# Side-chain edits to a minibinder against riboflavin kinase

The starting design is an 88-residue minibinder that lays one strand alongside a strand of riboflavin kinase from the Parcubacteria group and rests a helix on the adjoining sheet. Structures and outcomes are computed rather than measured, each effect reflecting how a predicted interface is rated.

Target sequence: MQYVIYGKVIKGDSYGRKIGFPTVNLDSKTKKLPRAGVYSGEAMLDGKKYRAGIIIGPGEKIEAHLIGYSGDAYGKNVTLEINKFLREYKKFNTEEELIIQIKKDLELC

Starting design: QLANAKKVLEKVGPNEYAIKNLPRVKDKKTGKLEPFLILALEEEEDEDEGPVLELSGIEFTPAAANLSAAEREAIKAAAIAEFMKAIQ

Predicted complex (target, then binder):
Amino acid sequence: MQYVIYGKVIKGDSYGRKIGFPTVNLDSKTKKLPRAGVYSGEAMLDGKKYRAGIIIGPGEKIEAHLIGYSGDAYGKNVTLEINKFLREYKKFNTEEELIIQIKKDLELC
Amino acid sequence: QLANAKKVLEKVGPNEYAIKNLPRVKDKKTGKLEPFLILALEEEEDEDEGPVLELSGIEFTPAAANLSAAEREAIKAAAIAEFMKAIQ
């Protein structure tokens, strides 16, 4: 059974964009979620499929970086297909450590 | 919402549904048409709309074993699209 998550893109704090990895933030309609962590997967947006790094954070917060997507997805519906658990959710002490880890995560997508 | 979803969905087990109008394959032994893909749908209570169906997962059936990667992706896309259309 492959997990699927779907919902509408809502406004986030734009932090991912500031550090070079823009993310969509989902107001998820999906109640049954995999455990918190970072996942590889795929996103469907506007009839197009993108490889994606997917974050399920505290409070069931759902974010995804769509590889190769550069548009504004606010208010659009996105469907995420979850492929592989990469690692536990983690807070970082420095922005540099976070960026290094994001690059490693995306190599596995 | 739920009534529209039930028009396009066939319940095939606990929390398991198939899309009625997608291609199927006939089992030579039973004559029964078998779906390629199962949707995991959870029945939930919505405070405003009452009972609704929520998609949480997908799984290819054994009938899909000989499908190409492209055929599998097309079936997934079609099934999710039909479900999303039905719950509008």
């Amino acid at each position: 059974m492959q997990y699927v998550i779907y919902g509408k893109v809502i406004k986030g704090d734009s932090y991912g964009r500031k550090i070079g990895f823009p993310t969509v933030n989902l107001d998820s309609k999906t109640k049954k979620l995999p455990r918190a962590g970072v996942y590889s997967g795929e996103a469907m947006l506007d009839g197009k499929k993108y490889r994606a790094g997917i974050i399920i954070g505290p409070g069931e917060k759902i974010e995804a970086h769509l590889i190769g997507y550069s548009g504004d997805a606010y208010g659009k519906n996105v469907t995420l297909e979850i492929n592989k658990f990469l690692r536990e959710y983690k807070k970082f002490n420095t922005e540099e450590e976070l960026i290094i880890q994001i690059k490693k995560d995306l190599e596995l997508c | 919402q739920l009534a529209n979803a039930k028009k396009v969905l066939e319940k095939v087990g606990p929390n398991e549904y198939a899309i009625k109008n997608l291609p199927r394959v006939k089992d030579k032994k039973t004559g029964k048409l078998e779906p390629f893909l199962i949707l995991a749908l959870e029945e939930e209570e919505d405070e405003d709309e009452g009972p609704v169906l929520e998609l949480s997962g997908i799984e290819f059936t054994p009938a899909a074993a000989n499908l190409s990667a492209a055929e599998r992706e097309a079936i997934k896309a079609a099934a999710i699209a039909e479900f999303m259309k039905a719950i509008q």

The binder's Ser56 and Ile58 form backbone hydrogen bonds with target Val4 and Gln2. Binder Glu42, Glu44 and Glu54 meet a lysine-rich target loop running from Lys29 to Lys32. On the binder helix, Glu73 and Lys76 form salt bridges with target Lys49 and Glu81, while Met84 and Ile87 lie against target Tyr6. Each mutant is made from the best binder so far, called the incumbent.

## 1. Positions 54 and 73

After glutamate 54 to aspartate and glutamate 73 to aspartate, the binder is predicted to show a large loss in affinity relative to the starting design. Glu54 hydrogen-bonds to the backbone of target Thr30 and Lys31, and Glu73 pairs with target Lys49. Shorter acids may not reach these partners, but the mutant cannot be placed reliably.

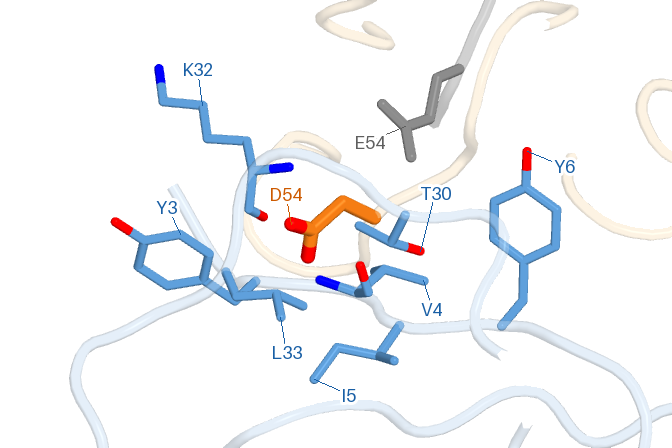
Glutamate 54 (gray) to aspartate (orange), laid onto the earlier pose, with target residues including Tyr6, Thr30 and Lys32 in blue. Here and below, any dashes link polar atoms that lie close in one sampled model; some don't hold up in repeat predictions, and the text doesn't count them.

## 2. Position 42

In predicted binding, glutamate 42 to aspartate is a step backward from the incumbent. Binder Glu42 lies against target Lys32 and forms a salt bridge with it. Aspartate keeps the charge, so reach may matter in this background, although the mutant's pose is too uncertain to confirm it.

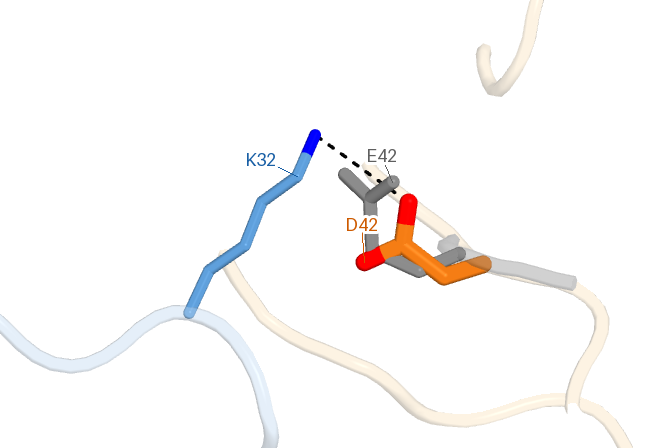
Glutamate 42 to aspartate, with target Lys32.

## 3. Positions 53 and 56

Computed against the incumbent, leucine 53 to arginine with serine 56 to aspartate is strongly negative for binding. Leu53 only grazes target Tyr6, whereas Ser56 pairs with the backbone of target Val4. No dependable complex emerges. Aspartate generally suits strands poorly and could disturb the pairing, but the arginine may also contribute.

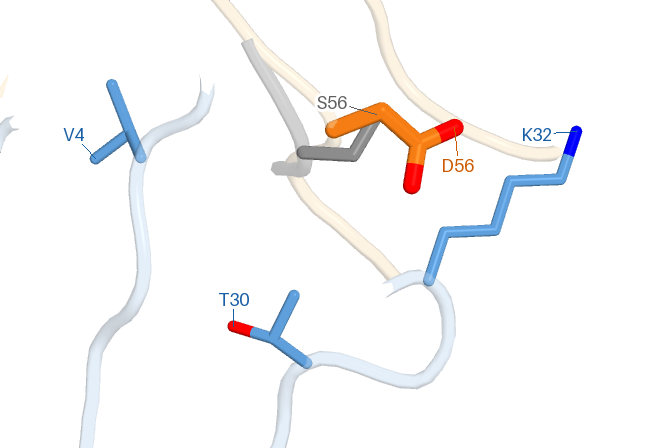
Serine 56 to aspartate, with target Val4, Thr30 and Lys32.

## 4. Position 83

After phenylalanine 83 to leucine, the binder is expected to lose affinity relative to the incumbent. Phe83 makes only glancing contact with target Tyr6, and the mutant's placement is uncertain, so the contacts do not explain the loss.

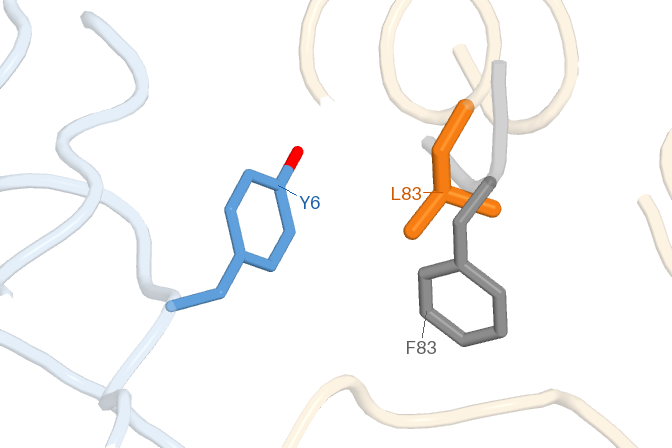
Phenylalanine 83 to leucine, with target Tyr6.

## 5. Positions 54 and 55

In modelled binding, glutamate 54 to tyrosine with leucine 55 to valine is a long step backward from the incumbent. Glu54 sits against the target's lysine loop, and Leu55 covers target Val4 and Tyr6. A ring might crowd the loop and valine might cover less surface, but there is no reliable pose in which to check either idea.

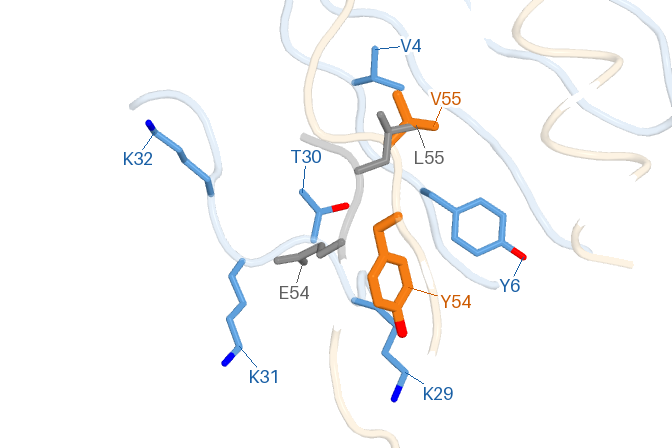
Glutamate 54 to tyrosine and leucine 55 to valine, with target Val4, Tyr6 and Lys29 to Lys32.

## 6. Positions 42 and 55

The computed outcome of glutamate 42 to valine with leucine 55 to phenylalanine is strongly negative for binding. Valine cannot keep the salt bridge to target Lys32, and phenylalanine may be too bulky for leucine's place on target Val4 and Tyr6. How the mutant sits is unresolved.

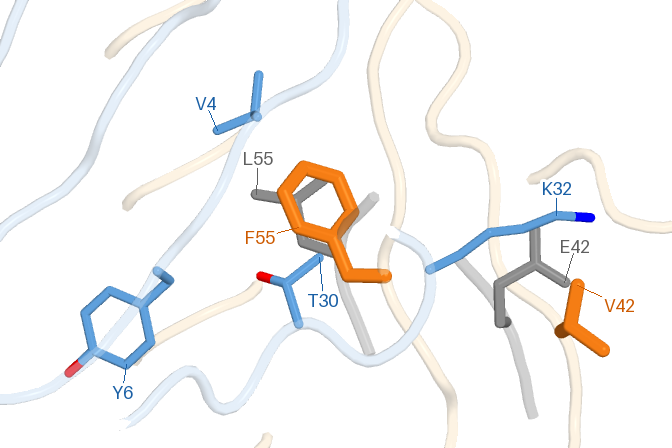
Leucine 55 to phenylalanine and glutamate 42 to valine, with target Val4, Tyr6, Thr30 and Lys32.

## 7. Positions 42 and 59

After glutamate 42 to glutamine and glutamate 59 to tyrosine, predicted affinity falls far below the incumbent's. Glutamine removes the charge facing target Lys32, and tyrosine puts a ring where Glu59 touches target Met1. Either could account for the lack of a well-defined complex.

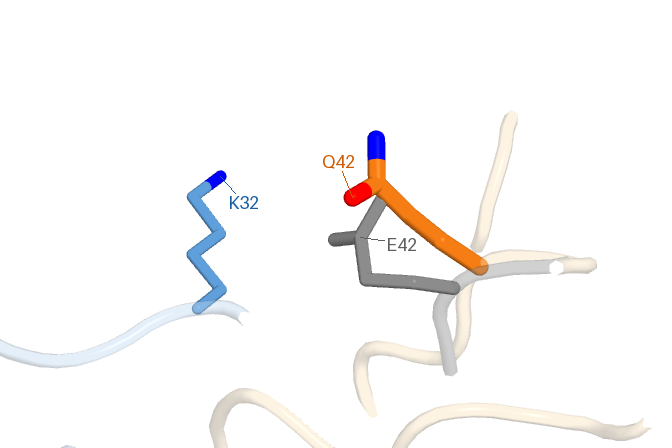
Glutamate 42 to glutamine, laid onto the earlier pose, with target Lys32.

## 8. Position 77

In predicted binding, alanine 77 to aspartate is an improvement over the incumbent and is carried forward. Alanine has no steady partner, whereas aspartate forms a salt bridge with target Lys49, which appears to outweigh the like charge of nearby target Glu81. Binder Ile80 also gains contact with Glu81, while binder Ala40 loses its packing against target Met1.

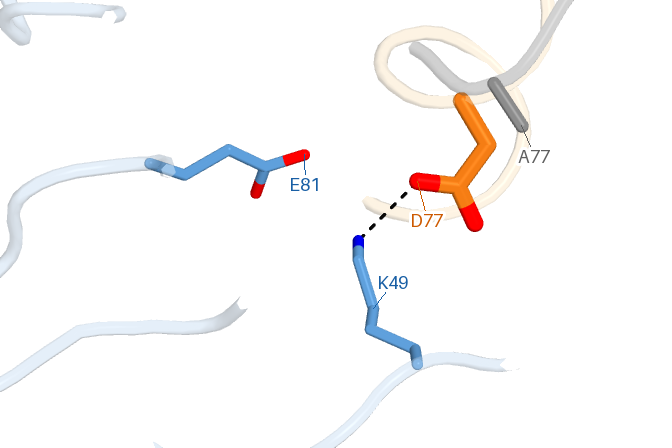
Alanine 77 to aspartate, with target Lys49 and Glu81.

## 9. Positions 59 and 80

Computed against the new incumbent, glutamate 59 to histidine with isoleucine 80 to valine is strongly negative for binding. Glu59 rests on target Met1, and Ile80 on target Glu81. Valine, one carbon smaller, may loosen the helix's fit, but the pose is uncertain and histidine's share is unknown.

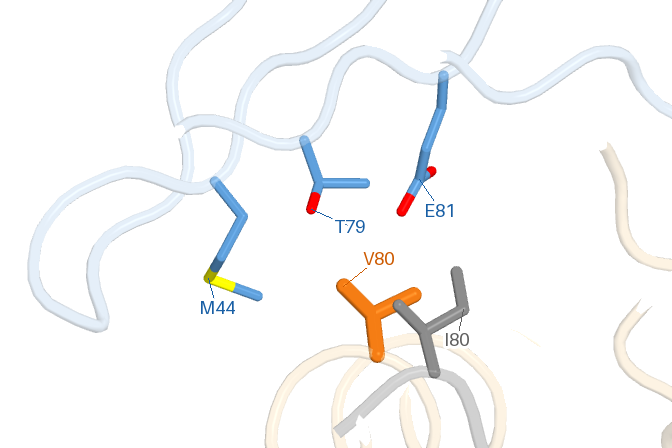
Isoleucine 80 to valine, with target Met44, Thr79 and Glu81.

## 10. Positions 45 and 54

After glutamate 45 to leucine and glutamate 54 to aspartate, a large loss in affinity is expected. Glu45 has no lasting target contact, while Glu54 lies against target Lys29 and Lys31. The mutant cannot be positioned with confidence. Suspicion falls on Asp54, shared with mutant 1, though neither mutant isolates it.

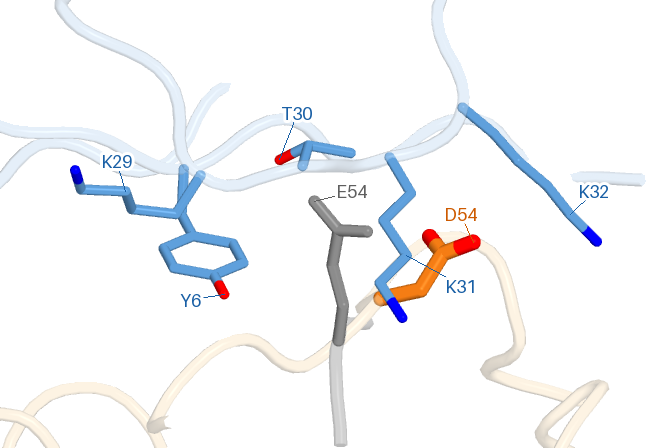
Glutamate 54 to aspartate, with target Tyr6 and Lys29 to Lys32.

## 11. Position 56

In modelled binding, serine 56 to leucine improves on the incumbent and is kept. The backbone hydrogen bond to target Val4 persists, and leucine adds packing against target Lys32 that serine lacks in the incumbent. Lysine has a long hydrocarbon stem, which plausibly suits a nonpolar neighbor.

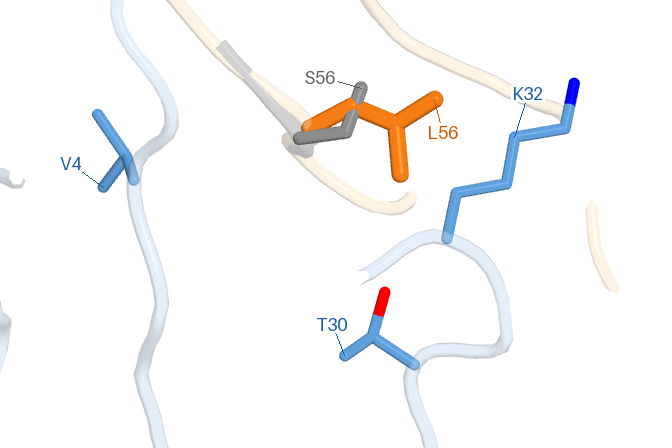
Serine 56 to leucine, with target Val4, Thr30 and Lys32.

## 12. Position 76

The computed outcome of lysine 76 to methionine is strongly negative for binding. Lys76 lies against target Glu81 and forms a salt bridge with it, despite the like charge of target Lys49 nearby. Methionine is similar in length but neutral, and yields no trustworthy pose, suggesting that the charge pair helps anchor the helix.

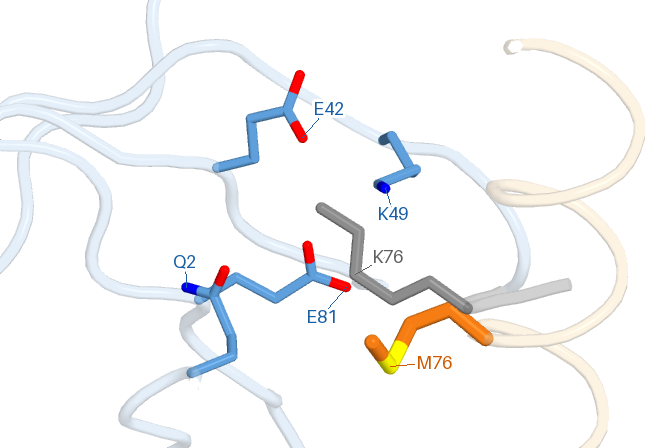
Lysine 76 to methionine, with the target's Gln2, Glu42, Lys49 and Glu81.

## 13. Positions 80 and 84

After isoleucine 80 to lysine and methionine 84 to valine, the binder is predicted to bind far more weakly than the incumbent. Ile80 contacts target Glu81, and Met84 contacts target Tyr6. Lysine could in principle pair with the acid, but no clear arrangement emerges. Lost packing or valine's poor fit in helices may be responsible.

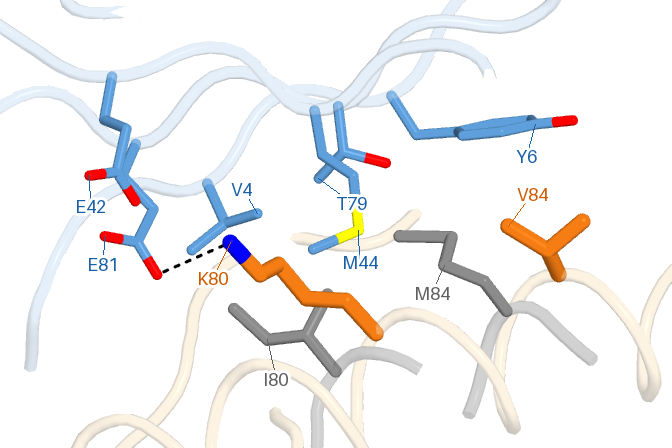
Isoleucine 80 to lysine and methionine 84 to valine, with target residues including Tyr6, Thr79 and Glu81.

## 14. Positions 40 and 56

In predicted binding, alanine 40 to valine with leucine 56 to isoleucine is an improvement, and both edits join the incumbent. Val40 settles against target Met1, which alanine only brushes. Ile56 keeps its contacts with target Val4 and Lys32 and adds target Met1 and Tyr3. Both side chains are beta-branched, a shape that favors strands, so the gain may be shared.

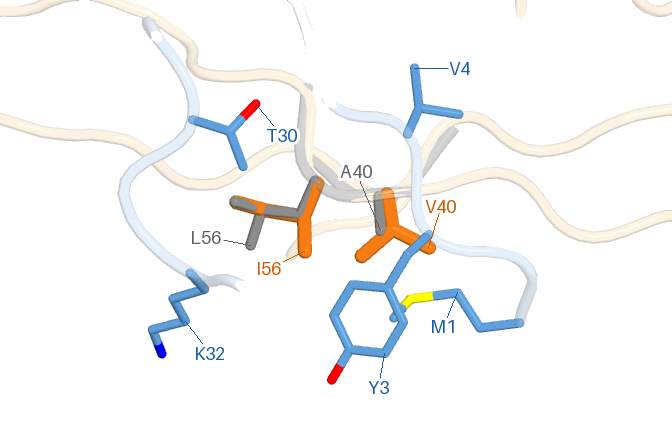
Leucine 56 to isoleucine and alanine 40 to valine, with target Met1, Tyr3, Val4, Thr30 and Lys32.

## 15. Position 42

Computed against the present incumbent, glutamate 42 to aspartate is about flat for binding and is not adopted. Aspartate retains both the packing and the salt bridge with target Lys32. The same edit is unfavorable in mutant 2, so the edits kept since then may make the shorter acid easier to accommodate.

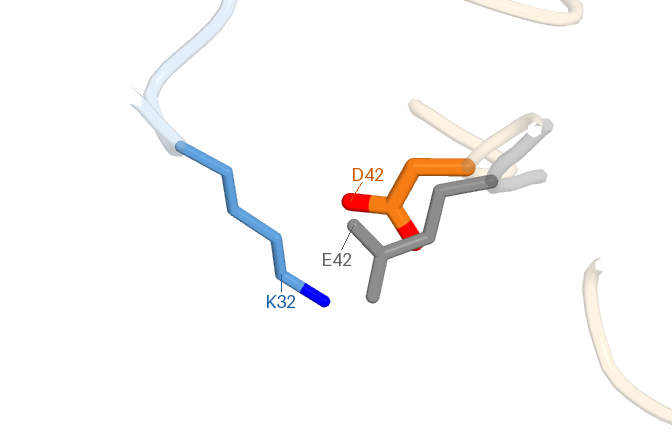
Glutamate 42 to aspartate, with target Lys32.

## 16. Positions 54 and 73

After glutamate 54 to valine and glutamate 73 to alanine, the binder is predicted to gain affinity, and this mutant becomes the incumbent. Val54 trades a hydrogen bond and packing at target Lys31 for packing on target Tyr6, Lys29 and Thr30. Binder Ile56 exchanges target Tyr3 for Thr30. Ala73 gives up a salt bridge to target Lys49, which binder Asp77 also engages, and removes an acid close to the target's Glu42 and Glu81. Better packing and less repulsion could both contribute.

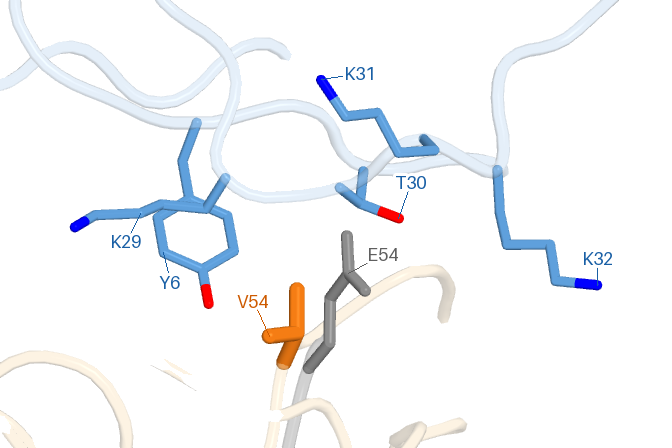
Glutamate 54 to valine, with target Tyr6 and Lys29 to Lys32.

## 17. Positions 42 and 87

In modelled binding, glutamate 42 to glutamine with isoleucine 87 to leucine is a step backward from the incumbent. Gln42 loses both the salt bridge and the packing with target Lys32, while Leu87 still touches target Tyr6. Binder Leu55 also loses its backbone hydrogen bond to that tyrosine. The missing charge seems the likelier cause, though it is not tested alone.

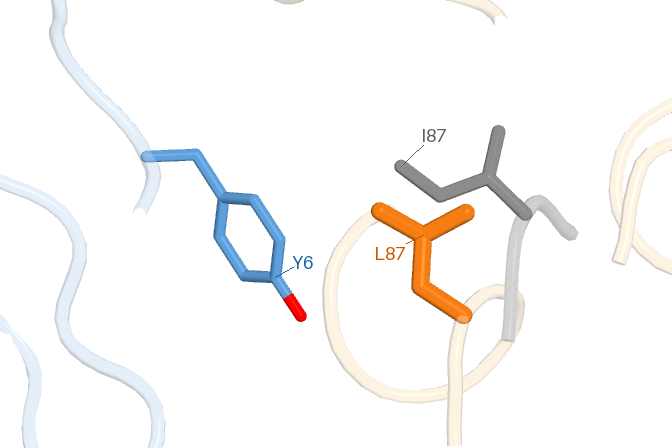
Isoleucine 87 to leucine, with target Tyr6.

## 18. Positions 54 and 84

The computed outcome of valine 54 to aspartate with methionine 84 to tryptophan is strongly negative for binding. Asp54 merely skims target Thr30, giving up valine's packing there and on target Tyr6 and Lys29. Trp84 keeps target Tyr6 and reaches target Asn77. Along the binder strand, Leu55 loses its hydrogen bond, Ile56 swaps target Thr30 for Tyr3, and Ile58 no longer packs against target Gln2. Every mutant carrying Asp54 fares badly, although tryptophan's bulk could also disturb this one.

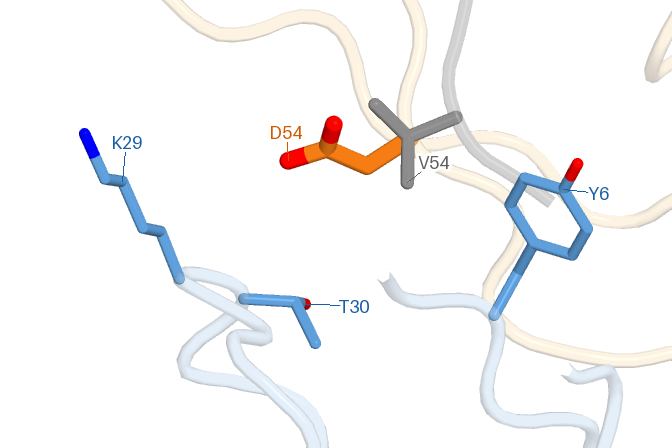
Valine 54 to aspartate, with target Tyr6, Lys29 and Thr30.

## 19. Positions 55 and 88

After leucine 55 to valine and glutamine 88 to tyrosine, a large loss in affinity is predicted relative to the incumbent. Val55 still touches target Tyr6 but loses the backbone hydrogen bond to it and the contact with target Val4. Tyr88 reaches target Asn77, where glutamine has no steady partner. Binder Glu44 gains packing on target Lys31, and binder Asp46 a salt bridge to target Lys29. These peripheral gains apparently cannot replace leucine's central contacts.

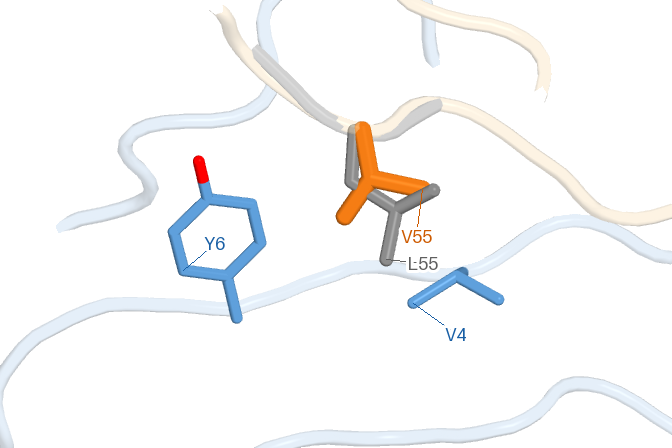
Leucine 55 to valine, with target Val4 and Tyr6.

## What the target favors

The best design is mutant 16, predicted to bind far better than the start. It carries Val40, Val54, Ile56, Ala73 and Asp77.

Final design: QLANAKKVLEKVGPNEYAIKNLPRVKDKKTGKLEPFLILVLEEEEDEDEGPVLVLIGIEFTPAAANLSAAERAAIKDAAIAEFMKAIQ

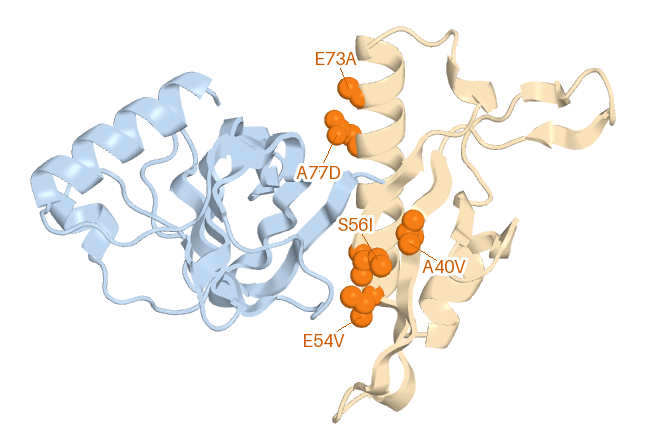
The final complex, with the target pale blue, the binder pale orange and side chains that differ from the start as orange spheres.

The predictions favor a binder strand that pairs with target Val4 and Gln2 through positions 56 and 58 and presents aliphatic side chains: valine at 54, leucine at 55 and isoleucine at 56 and 58. Beside it, binder Val40 covers target Met1. On the binder helix, Ile80 rests on target Glu81, and nonpolar Met84 and Ile87 meet target Tyr6.

They also favor three charges on the binder: an acid at 42 for target Lys32, lysine at 76 for target Glu81, and aspartate at 77 for target Lys49. With Asp77 and Val54 present, position 73 can be small and neutral.

Single edits argue against neutralizing binder Lys76 or shrinking Phe83 to leucine. Paired edits argue, less directly, against a neutral residue at 42, aspartate at 54 or 56, valine or phenylalanine at 55, and shortening the side chains at 80 and 84.